The target was the antitoxin PezA.

Target sequence: MTQGERVREVRKALGLTLEKFGDKIGMKKNSVSQIENGKNNVTDANIKAICREFNVDYIWLTTGDGEMFVDSDDDFIEKIDRIMAGESDIRKNAIKALVNASTEDIEALERLIDLYLQAKNEKD

Starting nanobody (VHH), numbered sequentially along the chain: QLQLVESGGGLVQAGGSLRLSCTASGSTYKMGWFRQGPGKEREFVAYITVRSGKTYYADSVKGRFTISRDNAKNTLYLQMNSLKSEDTAVYYCAAQRRPRDPDLVWGKGTRVTVSS

Here is the predicted structure of the unmutated complex.
Amino acid sequence: MTQGERVREVRKALGLTLEKFGDKIGMKKNSVSQIENGKNNVTDANIKAICREFNVDYIWLTTGDGEMFVDSDDDFIEKIDRIMAGESDIRKNAIKALVNASTEDIEALERLIDLYLQAKNEKD
Amino acid sequence: QLQLVESGGGLVQAGGSLRLSCTASGSTYKMGWFRQGPGKEREFVAYITVRSGKTYYADSVKGRFTISRDNAKNTLYLQMNSLKSEDTAVYYCAAQRRPRDPDLVWGKGTRVTVSS
Repeated sequence: MTQGERVREVRKALGLTLEKFGDKIGMKKNSVSQIENGKNNVTDANIKAICREFNVDYIWLTTGDGEMFVDSDDDFIEKIDRIMAGESDIRKNAIKALVNASTEDIEALERLIDLYLQAKNEKD
Repeated sequence: QLQLVESGGGLVQAGGSLRLSCTASGSTYKMGWFRQGPGKEREFVAYITVRSGKTYYADSVKGRFTISRDNAKNTLYLQMNSLKSEDTAVYYCAAQRRPRDPDLVWGKGTRVTVSS
């Protein structure tokens, strides 16, 4: 399977038309068709955009080996990494608190959430 | 900045074995080996997903090569058995730092020559 054929497999897996797929990565539908059909090469810029926009595994797209999409756990870790690199102190501190929390702390939080929900439902 | 240092290349007779090593200076998501033979384009050999330990091999090396990793030492290995003349190449360690990062980090390469 060529890289262009793998690009087509990504688009089909997402249920997107050539136009909608191209719109998300800054390409015209004819350009998408040409790389899918092998008339144009899949450029490095195309690969980067597809991986970034659609959560496609870089090694799979370039070699055909492995899984089409990044594993959901790996994707979650990446989102955490982006938060920690970003500017939101409240998000960073929330993640740090959860990472450092003991099982007992988490269970206490769950109990507090349950108490809140009980209070919310007891107005009658 | 992530750096990769390969070792273990050399001259070996056909049918022989070599073990390549690659030490990473920081955390990685996937690590693997590519190779470039004389007059050929660089090709995939094998990779491992660091967290899960899942491995993938090119068809041409399945059953002969084994990729592994020592997480404590942050070191990638390629055990190459039953070497053939077509395995002659410069072997490059490559790493992907993050799941969505398309910019692979490459080592300088280590030469493997398989003589008849």

All structures and effects on binding described here were computed by a predictive model, and none was measured in a laboratory.

## Mutant 1: K30Y

With K30Y, the binder was expected to engage the target less well than the starting design, which served as the first reference. K30 had formed a salt bridge with the target's D57. Tyrosine removed the positive charge, and the mutant could not be placed reliably on the target. Loss of the charge pair was a plausible cause, and K30 stayed.

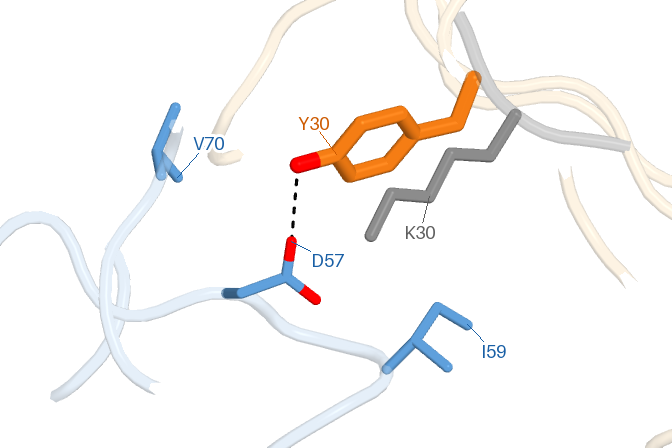
K30Y, with the old side chain in gray, the new one in orange, and target residues D57, I59 and V70 in blue. Here and below, any dashes link polar atoms that lie close in one sampled model; the text counts only contacts that most of the models share.

## Mutant 2: P99F

The predicted outcome of P99F was a loss of affinity. The binder's P99 had rested against V70 and E78 of the target, whereas the mutant gave no dependable complex. Proline is compact and restricts the backbone, so phenylalanine may have been too large or may have changed the shape of the loop. The edit was dropped.

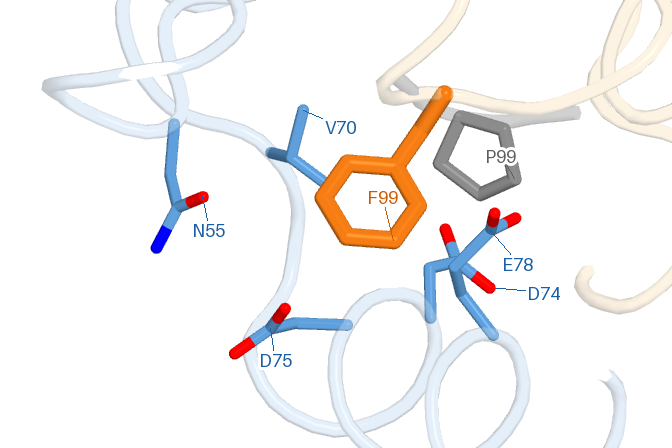
P99F beside target residues N55, V70, D74, D75 and E78.

## Mutant 3: P102K

For P102K, modelled binding was lower, and the reference stood. The proline had lain against the target's K48 and Y58. With lysine, the binder's position was too uncertain for contacts to be read. A long, positive side chain may have been a poor match for a surface already carrying K48 and R52.

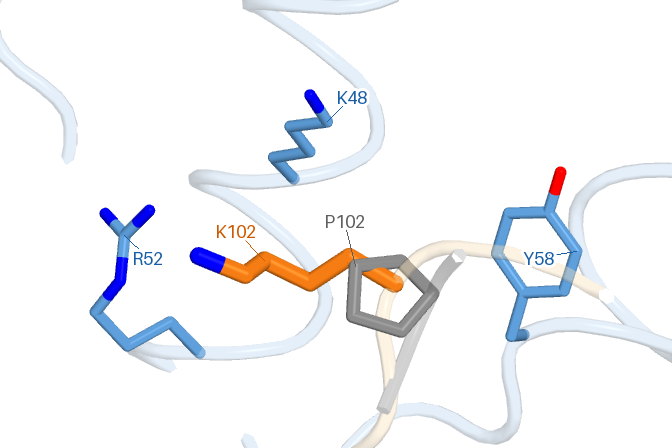
P102K with target residues K48, R52 and Y58.

## Mutant 4: R51D

Giving the binder R51D was predicted to impair its hold on the target. R51 had made a salt bridge with the target's D74 and leaned on D73 and I77. Aspartate reversed the charge beside this acidic stretch, which suggested repulsion, although no trustworthy arrangement emerged to confirm it. The arginine was retained.

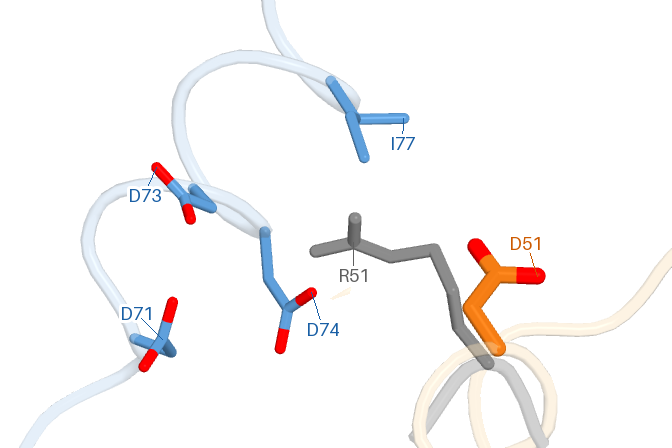
R51D near target residues D71, D73, D74 and I77.

## Mutant 5: Q96A

The prediction for Q96A was essentially no change in affinity. Q96 had only grazed the target's Y58 and I59, and alanine made no consistent contact. Elsewhere, the binder's F44, Y47 and P99 gained packing on target residues I59, G66 and D75, respectively, while its Y29 lost a hydrogen bond to D74. The glutamine appeared to contribute little, but removing it brought no advantage, so it stayed.

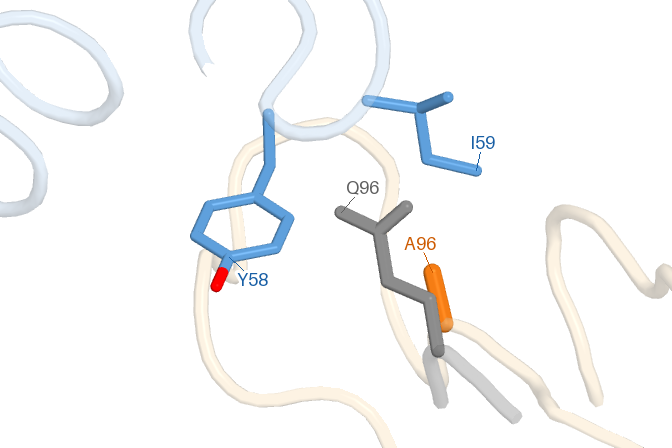
Q96A with the target's Y58 and I59.

## Mutant 6: D103Y

For D103Y, computed binding was far higher, and this mutant became the reference. D103 had formed a salt bridge with the target's K48. The tyrosine gave that up and merely brushed the target's Y58, while the binder's P102 also lost its packing on Y58.

These contacts did not explain the gain. One possibility was that removing a negative charge suited a site rich in aspartate and glutamate. In general, an exposed salt bridge can be worth little, because both partners must shed some water to form it.

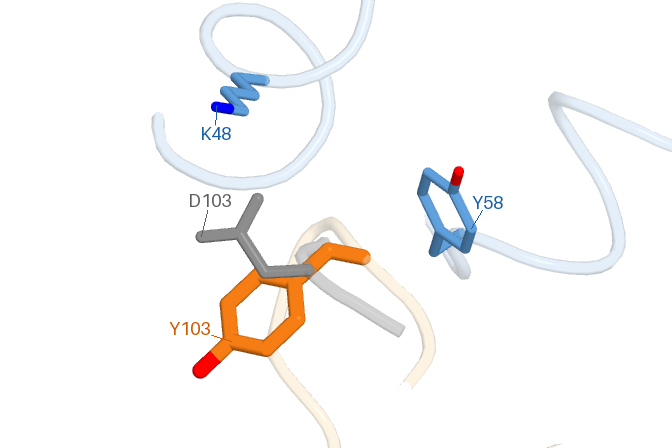
D103Y alongside target residues K48 and Y58.

## Mutant 7: P102G

Once the binder also took on P102G, its predicted engagement with the target was enhanced. Proline had pressed on the target's K48, whereas glycine made only glancing contact with I47, K48, C51 and Y58. The binder's F44 and P99 gained packing on target residues I59 and V70, and its R100 gained a hydrogen bond to the target backbone at R52. The hydrogen bond from binder Y29 to target D74 was lost.

Glycine has no side chain and permits backbone angles that proline forbids, so it may have let its neighbors settle more favorably. P102G/D103Y became the reference.

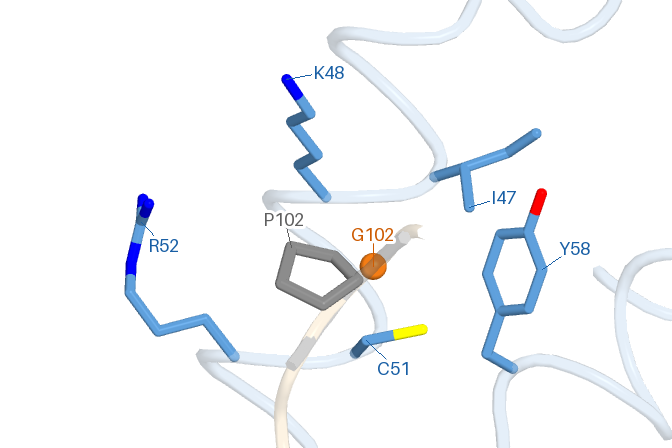
P102G with target residues I47, K48, C51, R52 and Y58.

## Mutant 8: G102Y

G102Y brought a predicted loss of affinity, even though the new ring lay against the target's K48, C51, R52 and Y58. The binder's K30 and F34 also gained packing on target I59 and T63, and its R51 formed a salt bridge with D74. However, binder F44 came away from I59, and binder R100 lost both its packing and its backbone hydrogen bond at the target's R52.

Bulk at position 102 seemed to compete with R100 for that part of the target, a reading compatible with the lysine result. Glycine was kept.

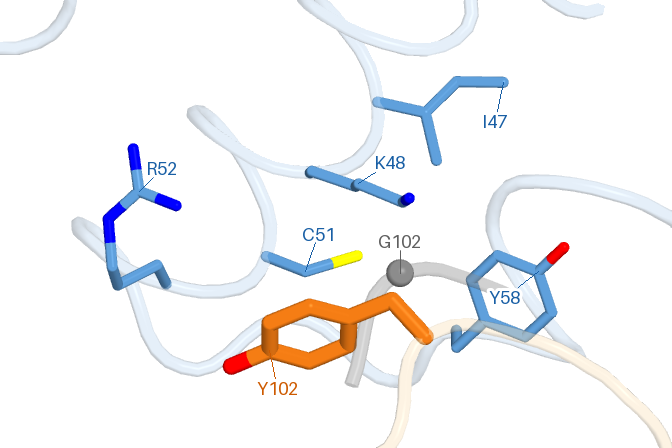
G102Y with target residues I47, K48, C51, R52 and Y58.

## Mutant 9: Q96H

For Q96H, predicted binding was lower. Glutamine had scarcely reached the target's Y58, while histidine packed against it, so the contacts alone gave no reason for the decline. Since alanine had been tolerated in the starting design, a rigid ring may have been harder to accommodate than a small or flexible side chain. Q96 remained.

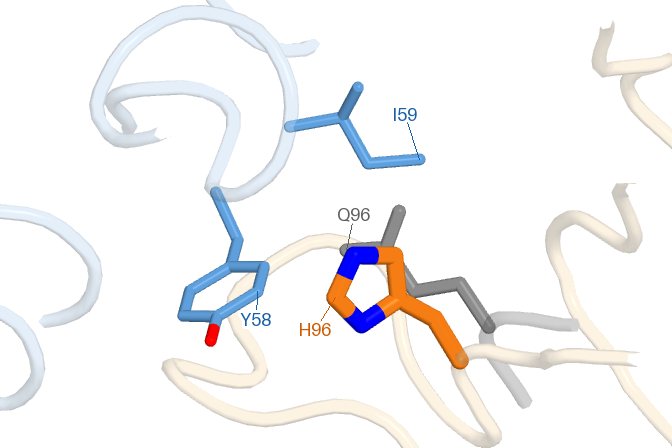
Q96H next to the target's Y58 and I59.

## Mutant 10: K54Q

With K54Q, engagement with the target was expected to be preserved. K54 had paired with the target's D71, and glutamine only skimmed E67. Meanwhile, the binder's R51 gained a salt bridge to target D74. Either the new pair compensated or the old one had mattered little. The edit was not carried forward.

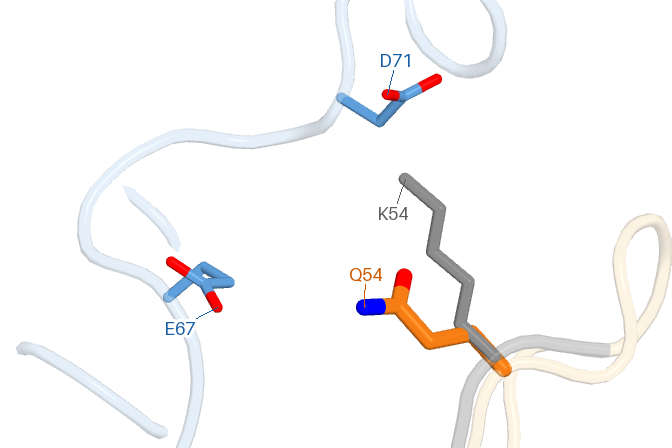
K54Q with target residues E67 and D71.

## Mutant 11: L104D

The computed outcome of L104D was a large loss of affinity. Leucine had sat against the target's Y58, but aspartate found no lasting partner and the binder shifted. Its F44 and Y47 both left target I59, and its R100 lost the hydrogen bond to the backbone of R52. In the new position, binder Y29 hydrogen-bonded to target D57 and packed against V70, and binder R51 rested on D74.

A charge in place of leucine probably disrupted the hydrophobic packing around the target's Y58 and I59. The reference kept L104.

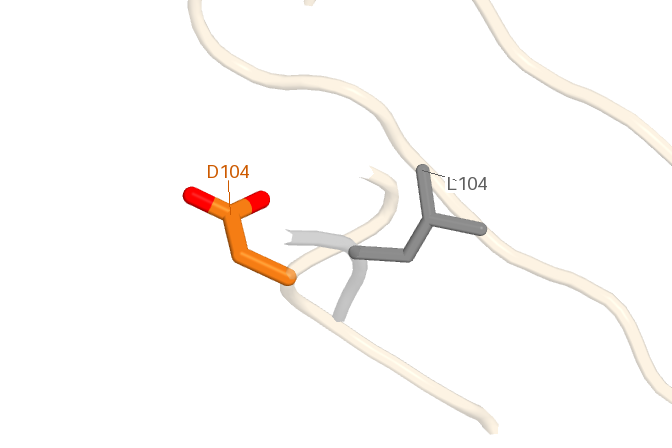
L104D, with the old binder laid onto the new pose and no target residue close enough to draw.

## Mutant 12: Y56H

For Y56H, modelled binding held about steady. Tyrosine had covered the target's G66. Histidine kept that contact, added packing on D65 and formed a hydrogen bond to the G66 backbone. Either flat ring seemed adequate against this target loop, and because the extra contacts brought no clear benefit, Y56 stayed.

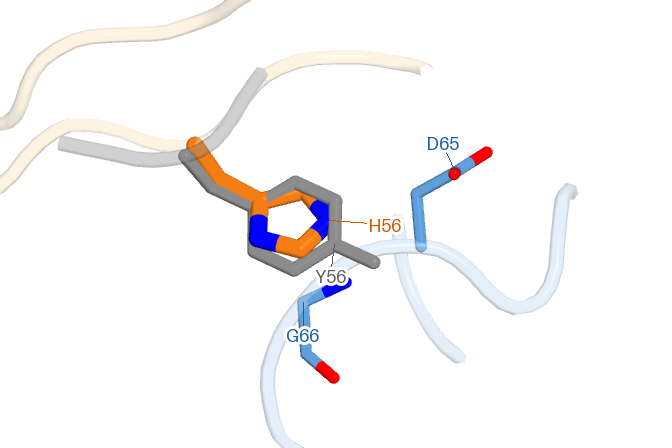
Y56H beside target residues D65 and G66.

## Mutant 13: S52D

A binder carrying S52D was predicted to engage the target about as well as the reference. Its serine had made only faint contact with the target's D74, and aspartate had no stable contact at all. The position probably lay far enough toward the edge of the interface to tolerate a negative charge. The reference was unchanged.

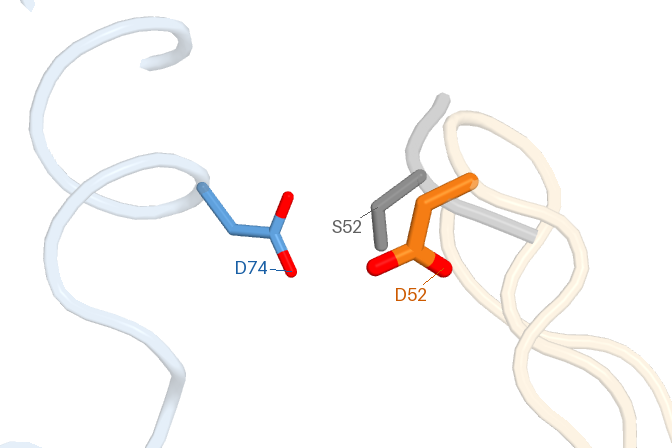
S52D with the target's D74.

## Mutant 14: L104H

The prediction for L104H was a steep loss of affinity. In place of a complex with leucine seated on the target's Y58, no reliable binding arrangement was found. Histidine is mostly uncharged but still polar. Taken with L104D, this suggested that the position needed a nonpolar side chain of suitable shape, and that avoiding negative charge was not enough. Leucine was retained.

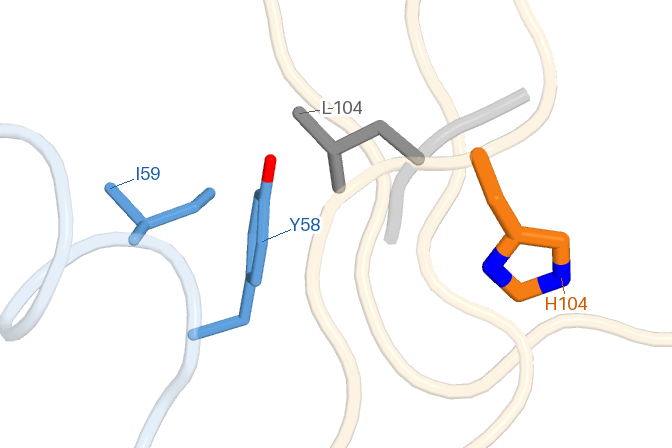
L104H laid onto the earlier design's pose, with target residues Y58 and I59.

## Mutant 15: R100L

For R100L, computed binding was roughly steady. Arginine had packed against the target's R52 and N55, hydrogen-bonded to N55 and the R52 backbone, and formed a salt bridge with D75. It had also sat near the like charge of target K79. Leucine simply rested on N55 and V70.

Nonpolar packing and relief from repulsion may have balanced the lost polar bonds. With no clear gain, R100 stayed.

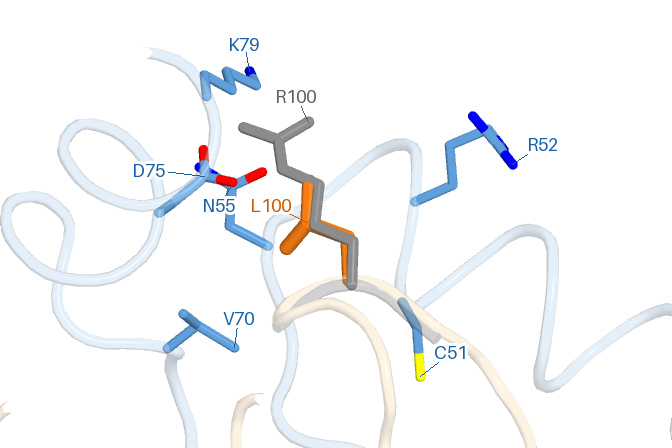
R100L among target residues C51, R52, N55, V70, D75 and K79.

## Mutant 16: Y47F

Taking on Y47F was expected to impair the binder's engagement. Tyrosine had spanned the target's I59 and G66, but phenylalanine reached only I59. The binder's F44 and R100 also lost packing on target I59 and R52, although its Y29 gained a hydrogen bond and its R51 a salt bridge, both to D74.

The edit removed only a hydroxyl group. That group had made no hydrogen bond to the target in the reference, so it may instead have helped position the ring or fill space beside G66. Y47 was kept.

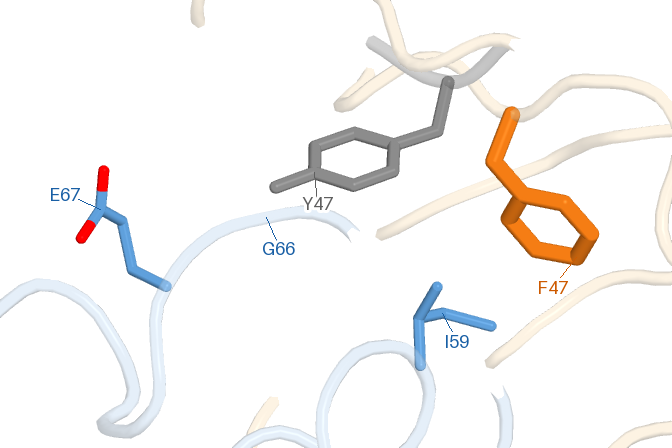
Y47F with target residues I59, G66 and E67.

## Mutant 17: R100Y

R100Y gave a predicted loss of affinity and was set aside. Tyrosine lay against the target's N55, V70, D75 and E78 and hydrogen-bonded to D75, replacing arginine's salt bridge and its bonds to R52 and N55. Leucine had surrendered those same interactions without penalty, so their loss was not a sufficient explanation. The broad, stiff ring may have fitted less comfortably than either of the more flexible side chains.

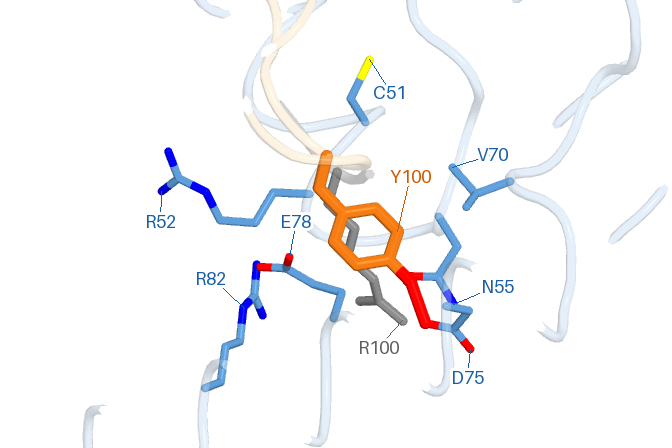
R100Y among target residues including R52, N55, V70, D75 and E78.

## What the predictions favored

The best design was P102G/D103Y. It was predicted to bind far better than the starting nanobody, and its interface was modelled with moderate confidence.

Final sequence: QLQLVESGGGLVQAGGSLRLSCTASGSTYKMGWFRQGPGKEREFVAYITVRSGKTYYADSVKGRFTISRDNAKNTLYLQMNSLKSEDTAVYYCAAQRRPRDGYLVWGKGTRVTVSS

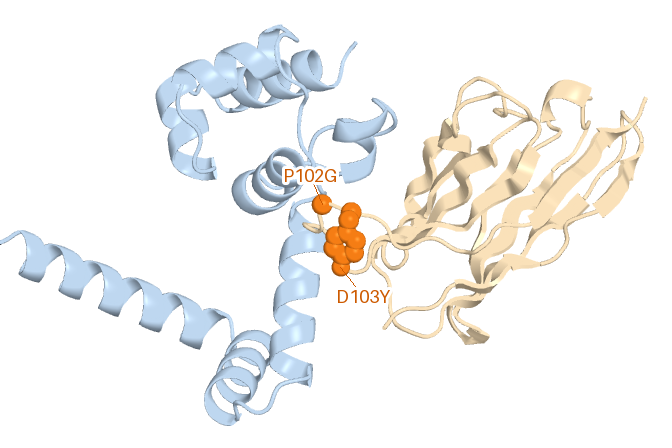
The whole final complex, with the target in pale blue, the binder in pale orange and the side chains that differ from the start as orange spheres.

The predictions favored hydrophobic cover for the target's Y58 and I59, supplied by the binder's L104, F44 and Y47. Leucine at 104 was the most sensitive to the replacements tried, and tyrosine was preferred to phenylalanine at 47. Around this patch, they favored positive binder residues facing the target's acidic groups: K30 paired with D57, and R51 with D74 at the start and D81 in the final design.

In the binder's long loop, the preferred residues were proline at 99, against the target's V70, D74 and E78, arginine or leucine at 100, glycine at 102, and tyrosine rather than aspartate at 103. That tyrosine gave the largest predicted gain, though its contacts did not show why. There was some latitude elsewhere, since S52D, K54Q, Y56H and Q96A each made little difference.

The changes to avoid in the binder, as modelled, were polar or charged residues at 104, tyrosine in place of K30, charge reversal at 51, lysine at 102, and aromatic rings at 96, 99, 100 or 102, even where they added contacts.